# Nanobody mutations against Hamiltosporidium ribosomal protein L27

A tryptophan set in a helix is the most distinctive residue of this site on ribosomal protein L27 from Hamiltosporidium. Around it lie a strand bearing two leucines, a loop with an arginine and a tyrosine, and a leucine-rich C-terminal tail. The binder was a nanobody (VHH). Every structure and binding outcome here was computed, and none was measured.

Target sequence, possibly one domain of the protein: MIFKKNMFVVMTRGRFAGCKATVIKADENSDRVVVAGIAKVPKFSDKEEKVLKKRMNVFVKKINKIHLLATRYKGDTGISNINFDGAFESPASKKTAVMQVTKVFETALINKKVPWLFQKLDLN

Starting nanobody: QVQLQESGGGLVQAGGSLRLSCAASGNTDGIGEMGWYRQAPGKEREFVAAIDLGGRILYADSVKGRFTISRDNAKNTVYLQMNSLKPEDTAVYYCASDLGRYWGQGTQVTVSS

Folding the sequences together gives this model.
Amino acid sequence: MIFKKNMFVVMTRGRFAGCKATVIKADENSDRVVVAGIAKVPKFSDKEEKVLKKRMNVFVKKINKIHLLATRYKGDTGISNINFDGAFESPASKKTAVMQVTKVFETALINKKVPWLFQKLDLN
Amino acid sequence: QVQLQESGGGLVQAGGSLRLSCAASGNTDGIGEMGWYRQAPGKEREFVAAIDLGGRILYADSVKGRFTISRDNAKNTVYLQMNSLKPEDTAVYYCASDLGRYWGQGTQVTVSS
Repeated sequence: MIFKKNMFVVMTRGRFAGCKATVIKADENSDRVVVAGIAKVPKFSDKEEKVLKKRMNVFVKKINKIHLLATRYKGDTGISNINFDGAFESPASKKTAVMQVTKVFETALINKKVPWLFQKLDLN
Repeated sequence: QVQLQESGGGLVQAGGSLRLSCAASGNTDGIGEMGWYRQAPGKEREFVAAIDLGGRILYADSVKGRFTISRDNAKNTVYLQMNSLKPEDTAVYYCASDLGRYWGQGTQVTVSS
């Protein structure tokens, strides 16, 4: 019902259905929230400690609250320090926001912060 | 601490229906999402369906259109109506709270051909 920054949610619709996400920005007077979610978690390198084989596949979306499954999980992945103002004004600004979140999430994964967020919910 | 108690499992012929129930007790304040998982012999536990306090629902693709999840918030109880059952649905069905934080003991569902 009340979505707040750093709440963990699950997408219920679209190509990202079943993907886990965190709330970046929520406005109590809006039906929409901004979420950052994980489409694919990469594996760690077999050869180097704390190195990922490839970039995490991350999305940032503005989405209606009715398309999110609320959870009791929450945590700061490091997104509190990212400024998302204007992120949706152009494709370039959105790409920058996605890149910033991707780096924050990769650091959180490597440092074993908030492990629930990085465990996939397999719908298939 | 939350305790989850499943009921309603059993043996049914293919094409048939079963309705599972799961009642939560104990410290139920703050229970948000409730749902169902299943585990067939020799396979990993897999997600089936989830419903949050606001009635938002997520289904696994394999059960969409055949299974319906619902909940009664006053009773802290979640239900899974399983229709058009197939032998592939044979599994132990587990109730879970908060996407796997608390688990029930499981109830066997067996679908004969």

Residues are numbered sequentially along each chain, not by an antibody scheme. All mutations were in the nanobody, and each mutant was made from and compared with the best design so far, called the parent.

In the starting model, the nanobody's CDR3 met target Tyr73 and Trp116, and its CDR2 lay along target Leu68 to Ala70. From the framework, Tyr37 and Phe47 rested against the tail, while Asp61 made a backbone-to-backbone hydrogen bond with target Leu123.

1. In this model, R101I appeared to leave the nanobody far worse at binding the target. Arg101, in CDR3, had only grazed target Tyr73, yet with isoleucine there the complex could not be modelled with confidence. The change traded a long, charged side chain for a branched hydrophobic one, but so light a contact does not explain the size of the loss.

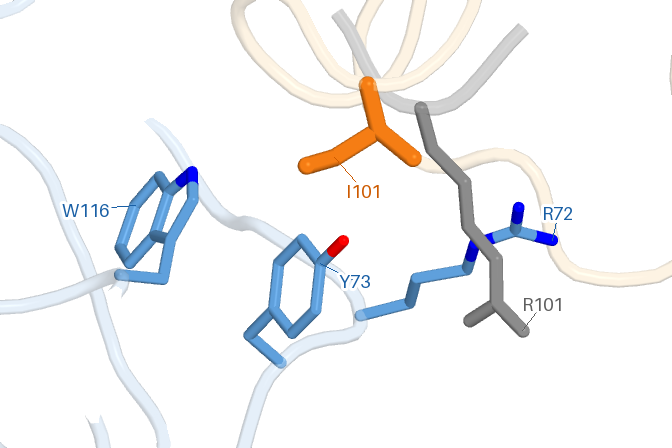
R101I beside target Arg72, Tyr73 and Trp116, with the old side chain in gray, the new one in orange and target residues in blue. Here and below, any dashes link polar atoms that lie close in one sampled model; the text goes by what most predictions agree on, which may be fewer bonds.

2. The R101T mutant's predicted grip on the target was much looser than the parent's. Threonine is small and polar, and it too gave no dependable binding pose in place of arginine's faint touch on target Tyr73. The starting design may have been too marginal to absorb a change here.

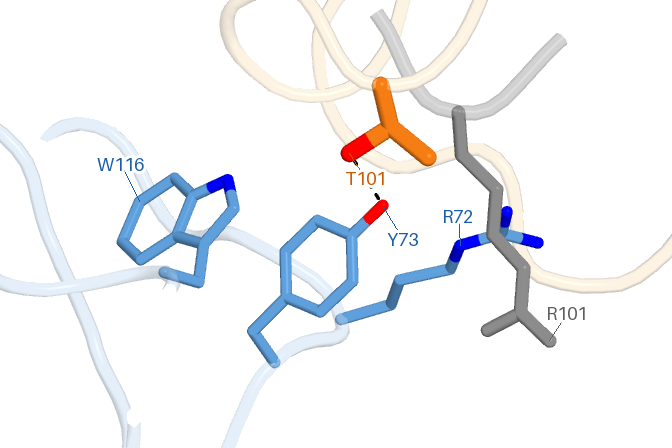
R101T with target Arg72, Tyr73 and Trp116.

3. The calculation placed G30Y with L58A far below the parent. Gly30 in CDR1 had just brushed target Arg72, whereas Leu58 in CDR2 had packed against target Thr12 and Leu123. No reliable pose remained. Alanine probably gave up useful hydrophobic contact with the tail, though the bulky tyrosine could also have been responsible.

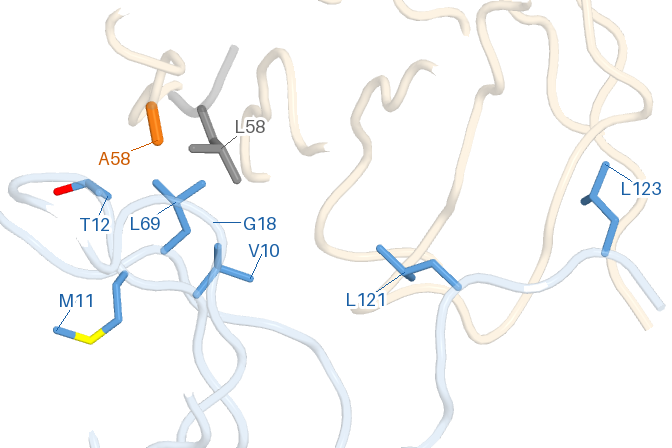
L58A among target residues including Thr12, Leu69, Leu121 and Leu123.

4. With L99E and G100Y engineered into CDR3, the nanobody was predicted to be a much looser partner. Leu99 had rested on target Trp116, while Gly100 had made no consistent contact. The mutant could not be placed with confidence. A carboxylate is a poor substitute for leucine against an indole ring, and replacing glycine may have reshaped the loop, but the two effects were not separated.

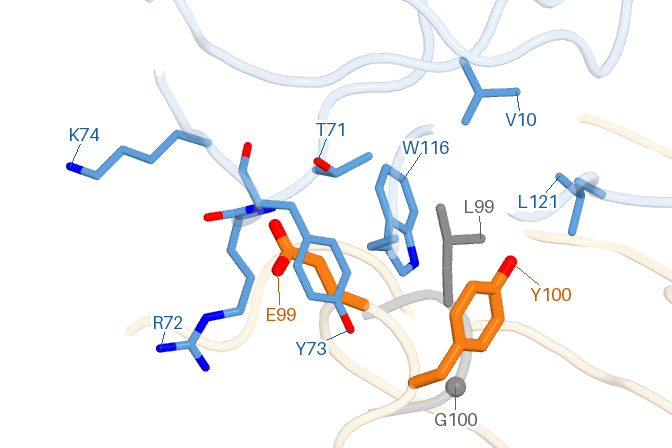
L99E and G100Y laid onto the parent's pose, near target Val10, Tyr73, Trp116 and Leu121.

5. The bottom line on R56M was improved predicted binding. Arg56 in CDR2 had packed against target Phe3 and Ile66 and hydrogen-bonded to the backbone of target Leu68. Methionine lost the bond and the Phe3 contact, kept Ile66 and reached target Leu69. Elsewhere, the nanobody's Arg101 settled against target Tyr73. An uncharged side chain probably suited this largely hydrophobic spot, which also lies next to target Lys65. This mutant became the parent.

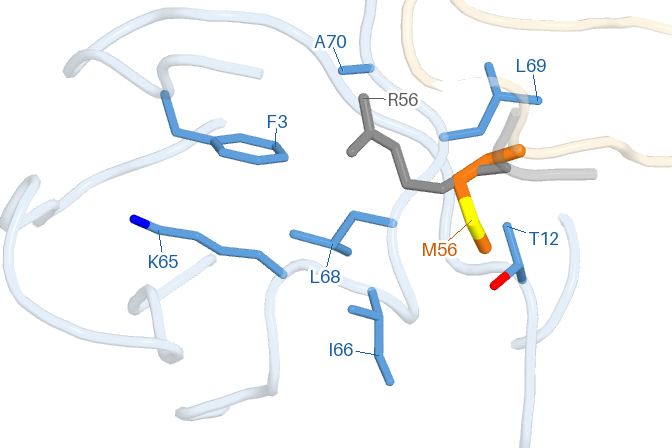
R56M with target Phe3, Lys65, Ile66, Leu68 and Leu69.

6. For E33K, the computed binding verdict was strongly unfavorable. Glu33 in CDR1 had lain against target Leu69 and Thr71, and lysine left no trustworthy pose. The glutamate had shown no salt bridge, so the contacts did not point to a broken ion pair. More likely, a long, positively charged side chain fitted badly against this uncharged stretch of the target.

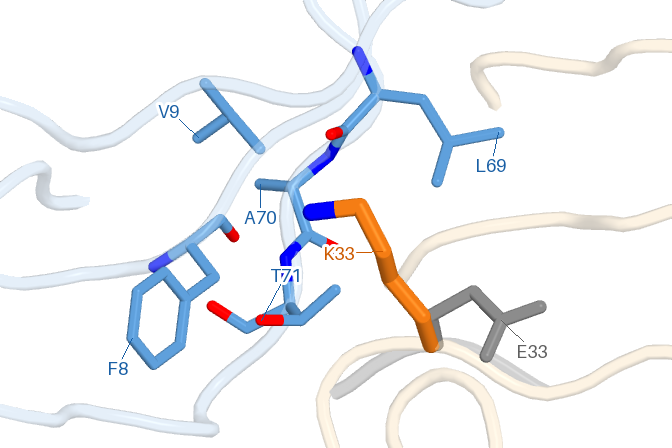
E33K laid onto the parent's pose, beside target Leu69, Ala70 and Thr71.

7. G32R with D98A appeared in the model to make binding far worse. Gly32 in CDR1 had lightly touched target Ala70 and Arg72. Asp98 in CDR3 had packed against target Thr71 and Tyr73 and hydrogen-bonded to the backbone of Arg72. The mutant had no well-defined pose. Alanine cannot make that side-chain bond, and the new arginine would have brought bulk and like charge close to target Arg72, so either could have done the harm.

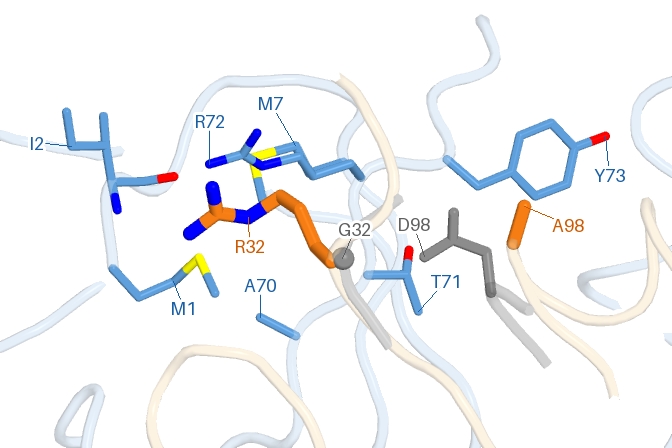
D98A and G32R laid onto the parent's pose, with target Ala70, Thr71, Arg72 and Tyr73.

8. The modelled grip of the Y59V and R101I double mutant was much looser than the parent's. The complex still had a defined pose. Tyr59 in CDR2 had skimmed target Leu123, and valine made no lasting contact. Ile101 kept arginine's packing against target Tyr73 and added target Trp116. These contacts do not account for the drop, although Tyr59 may have been supporting the nanobody's own structure near the target's tail.

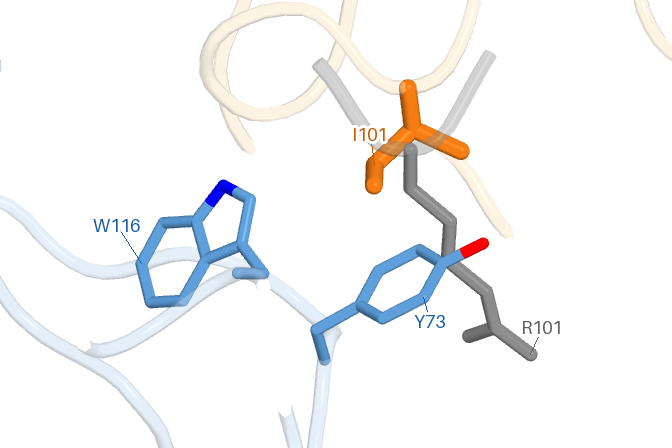
R101I with target Tyr73 and Trp116.

9. Prediction put Y59L with D98T well below the parent, by a wide margin. No convincing pose survived the replacement of Tyr59, at the edge of target Leu123, and Asp98, against target Thr71 to Tyr73. Threonine can form hydrogen bonds, but it is shorter than aspartate and uncharged, and may not have reached the backbone of target Arg72. The loss of the tyrosine was again a possible contributor.

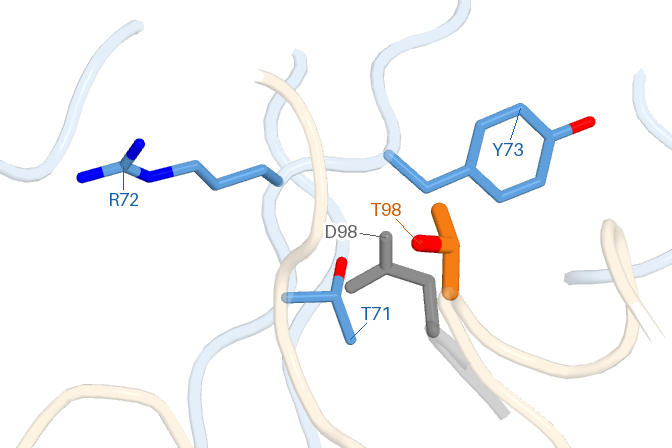
D98T laid onto the parent's pose, beside target Thr71, Arg72 and Tyr73.

10. Carrying G32L and G100M, the nanobody was expected to be a far looser partner for the target. In the parent, Gly32 had grazed target Ala70 and Arg72, and Gly100 had grazed target Trp116. With hydrophobic side chains on both, the model found no firm pose. Glycine permits backbone shapes that other residues disfavor, so CDR1 or CDR3 may have lost its conformation.

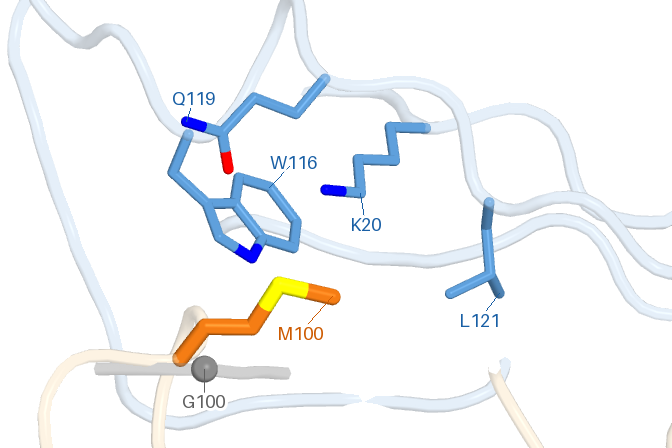
G100M laid onto the parent's pose, near target Lys20, Trp116, Gln119 and Leu121.

11. For G32E with D98Q, the computed result was much poorer binding. Glutamate at the nanobody's position 32 might in principle have paired with target Arg72, but no credible pose emerged. Glutamine is longer than Asp98 and lacks its charge, so it may have missed the hydrogen bond to that arginine's backbone. Neither mutation could be blamed alone.

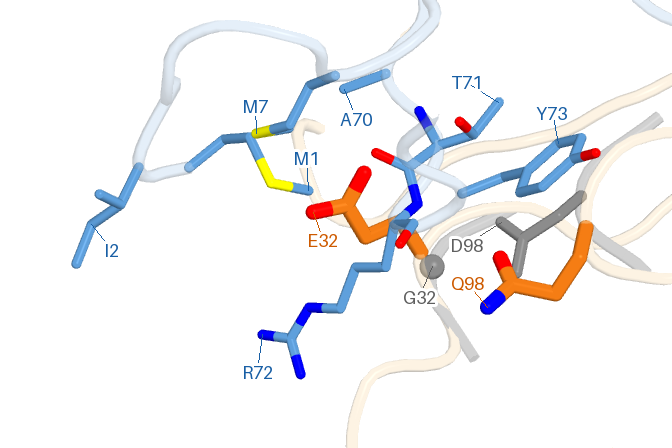
D98Q and G32E laid onto the parent's pose, with target Ala70, Thr71, Arg72 and Tyr73.

12. Looking at G32Y, the predicted verdict was heavily unfavorable. Here Gly32 was changed by itself, and its light contact with target Ala70 and Arg72 gave way to an uncertain pose. This suggested that the glycine mattered for its small size or backbone freedom, where CDR1 passes close to the target.

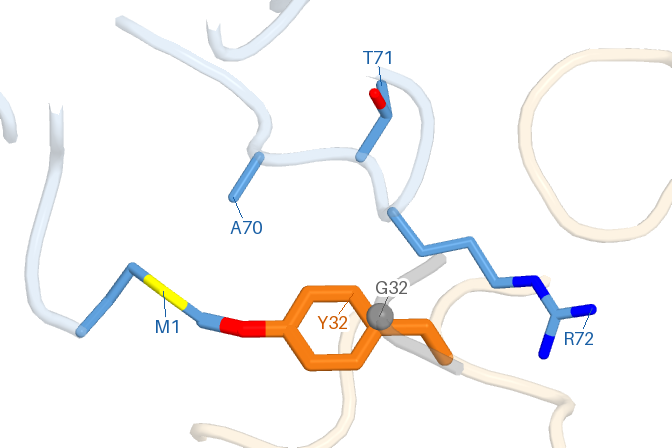
G32Y with target Met1, Ala70, Thr71 and Arg72.

13. In this model, G30P with L99Y left the nanobody far worse at binding. Leu99 had packed against target Val10, Thr71 and Trp116, with its backbone hydrogen-bonded to Trp116, while Gly30 had only brushed target Arg72. The mutant could not be positioned reliably. Tyrosine may have been too large for the leucine's niche, or proline may have distorted CDR1.

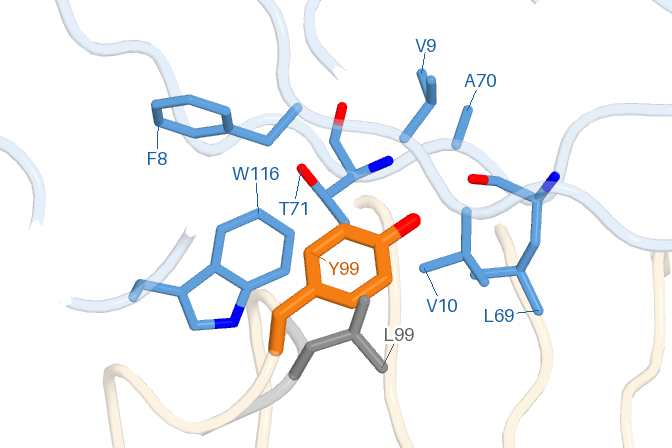
L99Y laid onto the parent's pose, among target Val10, Leu69, Thr71 and Trp116.

14. With E33A and R101I, the predicted grip was much tighter than the parent's. Where Glu33 had packed against target Leu69 and Thr71, alanine only lightly touched Leu69, Ala70 and Thr71. Ile101 packed against both target Tyr73 and Trp116, whereas arginine had packed only against Tyr73. The nanobody's Asp61 gained packing with target Leu123, while its Tyr37 lost target Leu121 and its Leu99 lost target Thr71. R101I had fared badly in mutants 1 and 8, so its value apparently depended on its surroundings. Removing a charged side chain from beside target Leu69 may have let the isoleucine's contacts pay off, but E33A was never tried alone. Both mutations were carried forward.

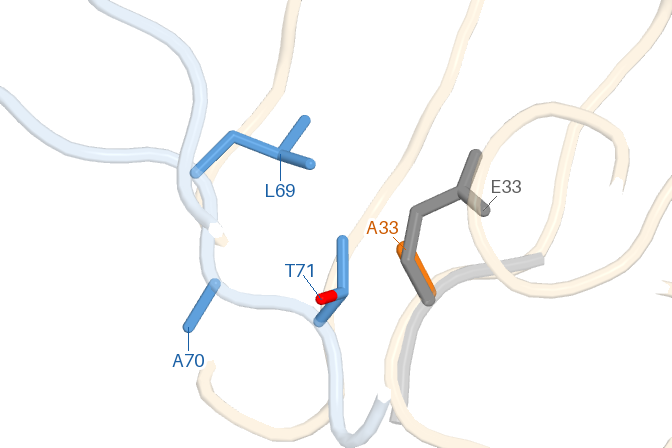
E33A with target Leu69, Ala70 and Thr71.

15. The calculation placed G32L with A33L below the parent. Both leucines made firmer contacts than the small residues they replaced: Leu32 with target Thr71 and Arg72, and Leu33 with target Leu69 and Thr71. The nanobody's Gly30 gained a backbone hydrogen bond to target Arg72, and its Tyr37 gained a bond to the backbone of target Leu121 and packing with target Asp122. However, Asp52 in CDR2 lost both its hydrogen bond and its packing with target Ala70, and framework Phe47 lost target Leu123. The extra bulk in CDR1 seemed to have shifted the nanobody off more valuable contacts.

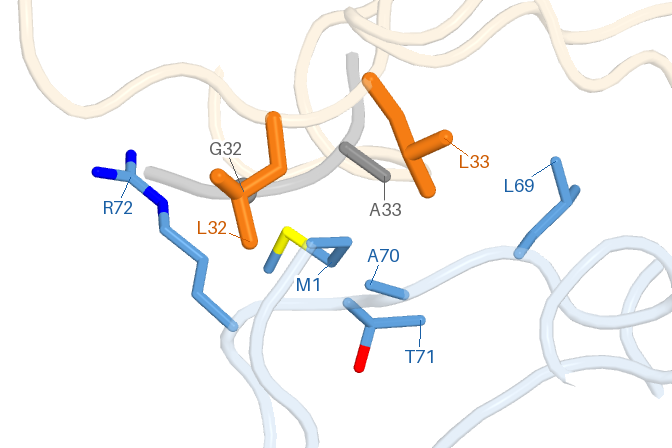
G32L and A33L with target Leu69, Ala70, Thr71 and Arg72.

16. With G30I and M56N engineered in, the nanobody was predicted to be a tighter partner. Ile30 merely grazed target Arg72, as glycine had. Asn56 kept methionine's packing against target Ile66 and added hydrogen bonds to the backbones of target Lys65 and Leu68. The nanobody's Ala50 and Leu99 also gained contact with target Leu69. A short, neutral amide suits exposed backbone, which made Asn56 the likelier source of the gain, though the pair was not split. This mutant became the parent.

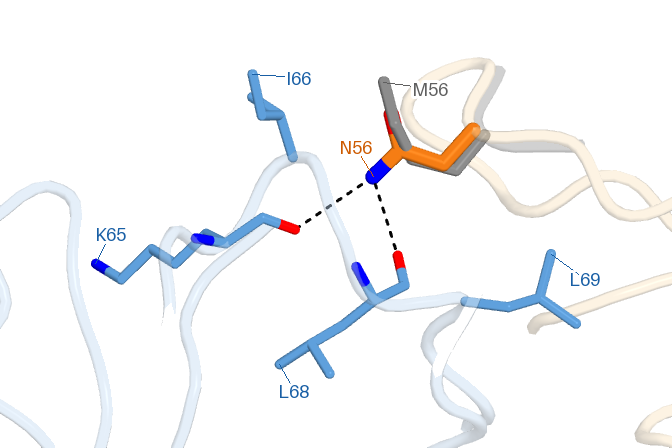
M56N with target Lys65, Ile66, Leu68 and Leu69.

17. The bottom line on G32Q was much poorer predicted binding. Gly32 had sat lightly against target Ala70, Thr71 and Arg72, and glutamine left the pose unresolved. A flexible polar side chain thus failed as the aromatic one had, again pointing to a need for glycine's size or conformation.

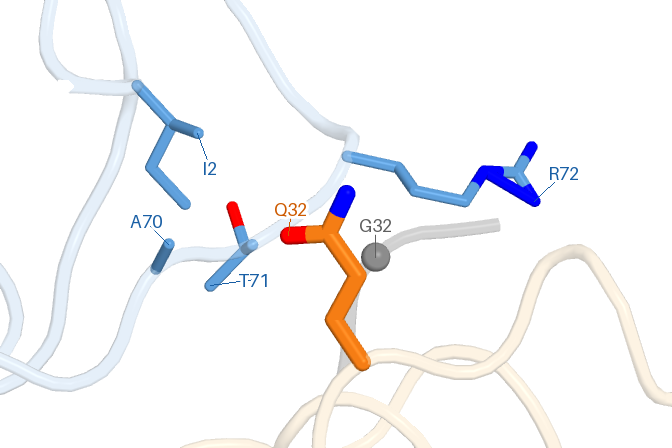
G32Q with target Ile2, Ala70, Thr71 and Arg72.

18. For D29N with A50Q, the modelled verdict was strongly unfavorable. Asp29 in CDR1 had hydrogen-bonded through its backbone to target Arg72, and Ala50 in CDR2 had packed against target Leu69. No secure pose was found. Asparagine could in principle keep a backbone bond, so a large polar glutamine crowding Leu69 was the more obvious suspect, although losing a negative charge near Arg72 may also have counted.

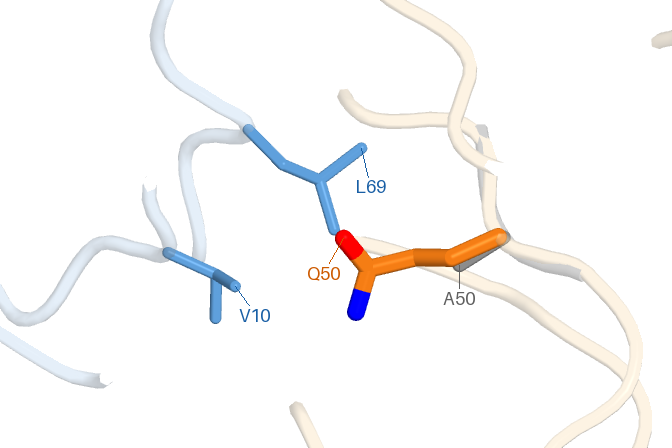
A50Q laid onto the parent's pose, beside target Val10 and Leu69.

The best design overall was mutant 16, which differed from the start by G30I, E33A, R56N and R101I. It was predicted to bind far better than the starting nanobody, with a confidently modelled interface.

Final sequence: QVQLQESGGGLVQAGGSLRLSCAASGNTDIIGAMGWYRQAPGKEREFVAAIDLGGNILYADSVKGRFTISRDNAKNTVYLQMNSLKPEDTAVYYCASDLGIYWGQGTQVTVSS

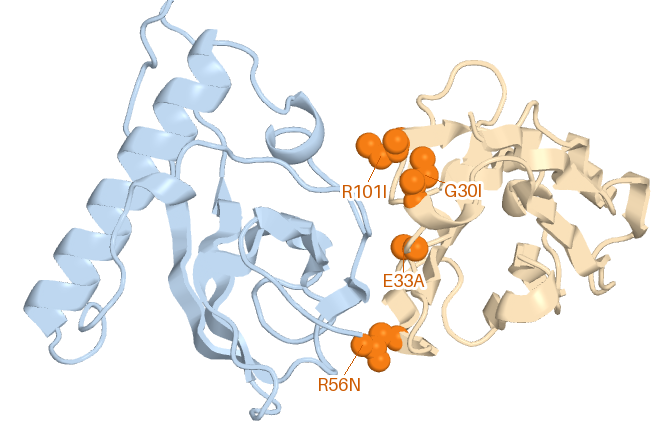
The whole final complex, with the target in pale blue, the nanobody in pale orange and the side chains that differ from the start as orange spheres.

The predictions favored compact hydrophobic side chains around target Leu69 and Trp116. The nanobody's Ala33, Ala50 and Leu99 shared Leu69, and Leu99 also reached target Val10 and Trp116. Ile101 spanned target Tyr73 and Trp116, but was favored only in designs that also had Ala33. The tail leucines, target Leu121 and Leu123, were covered by the nanobody's Tyr37, Phe47 and Leu58.

The favored polar contacts ran largely from short side chains to the target's backbone: Asn56 to Lys65 and Leu68, Asp52 to Ala70, and Asp98 to Arg72. The nanobody's own backbone added bonds from Asp29 to target Arg72, from Asp61 to target Leu123, and from Asp98 and Leu99 to target Trp116. Its Tyr37, Phe47, Asp52 and Asp61 were never mutated, so their importance rests on contacts alone.

On the nanobody, the predictions argued against any side chain at position 32 among those tried, lysine at 33 and arginine at 56. Replacements of Asp29, Ala50, Leu58, Tyr59, Asp98, Leu99 and Gly100 also fared badly, though always alongside a second mutation. Overall, the models favored a small residue at 33, glycine at 32 and intact backbone hydrogen bonds over extra bulk against the target's strand.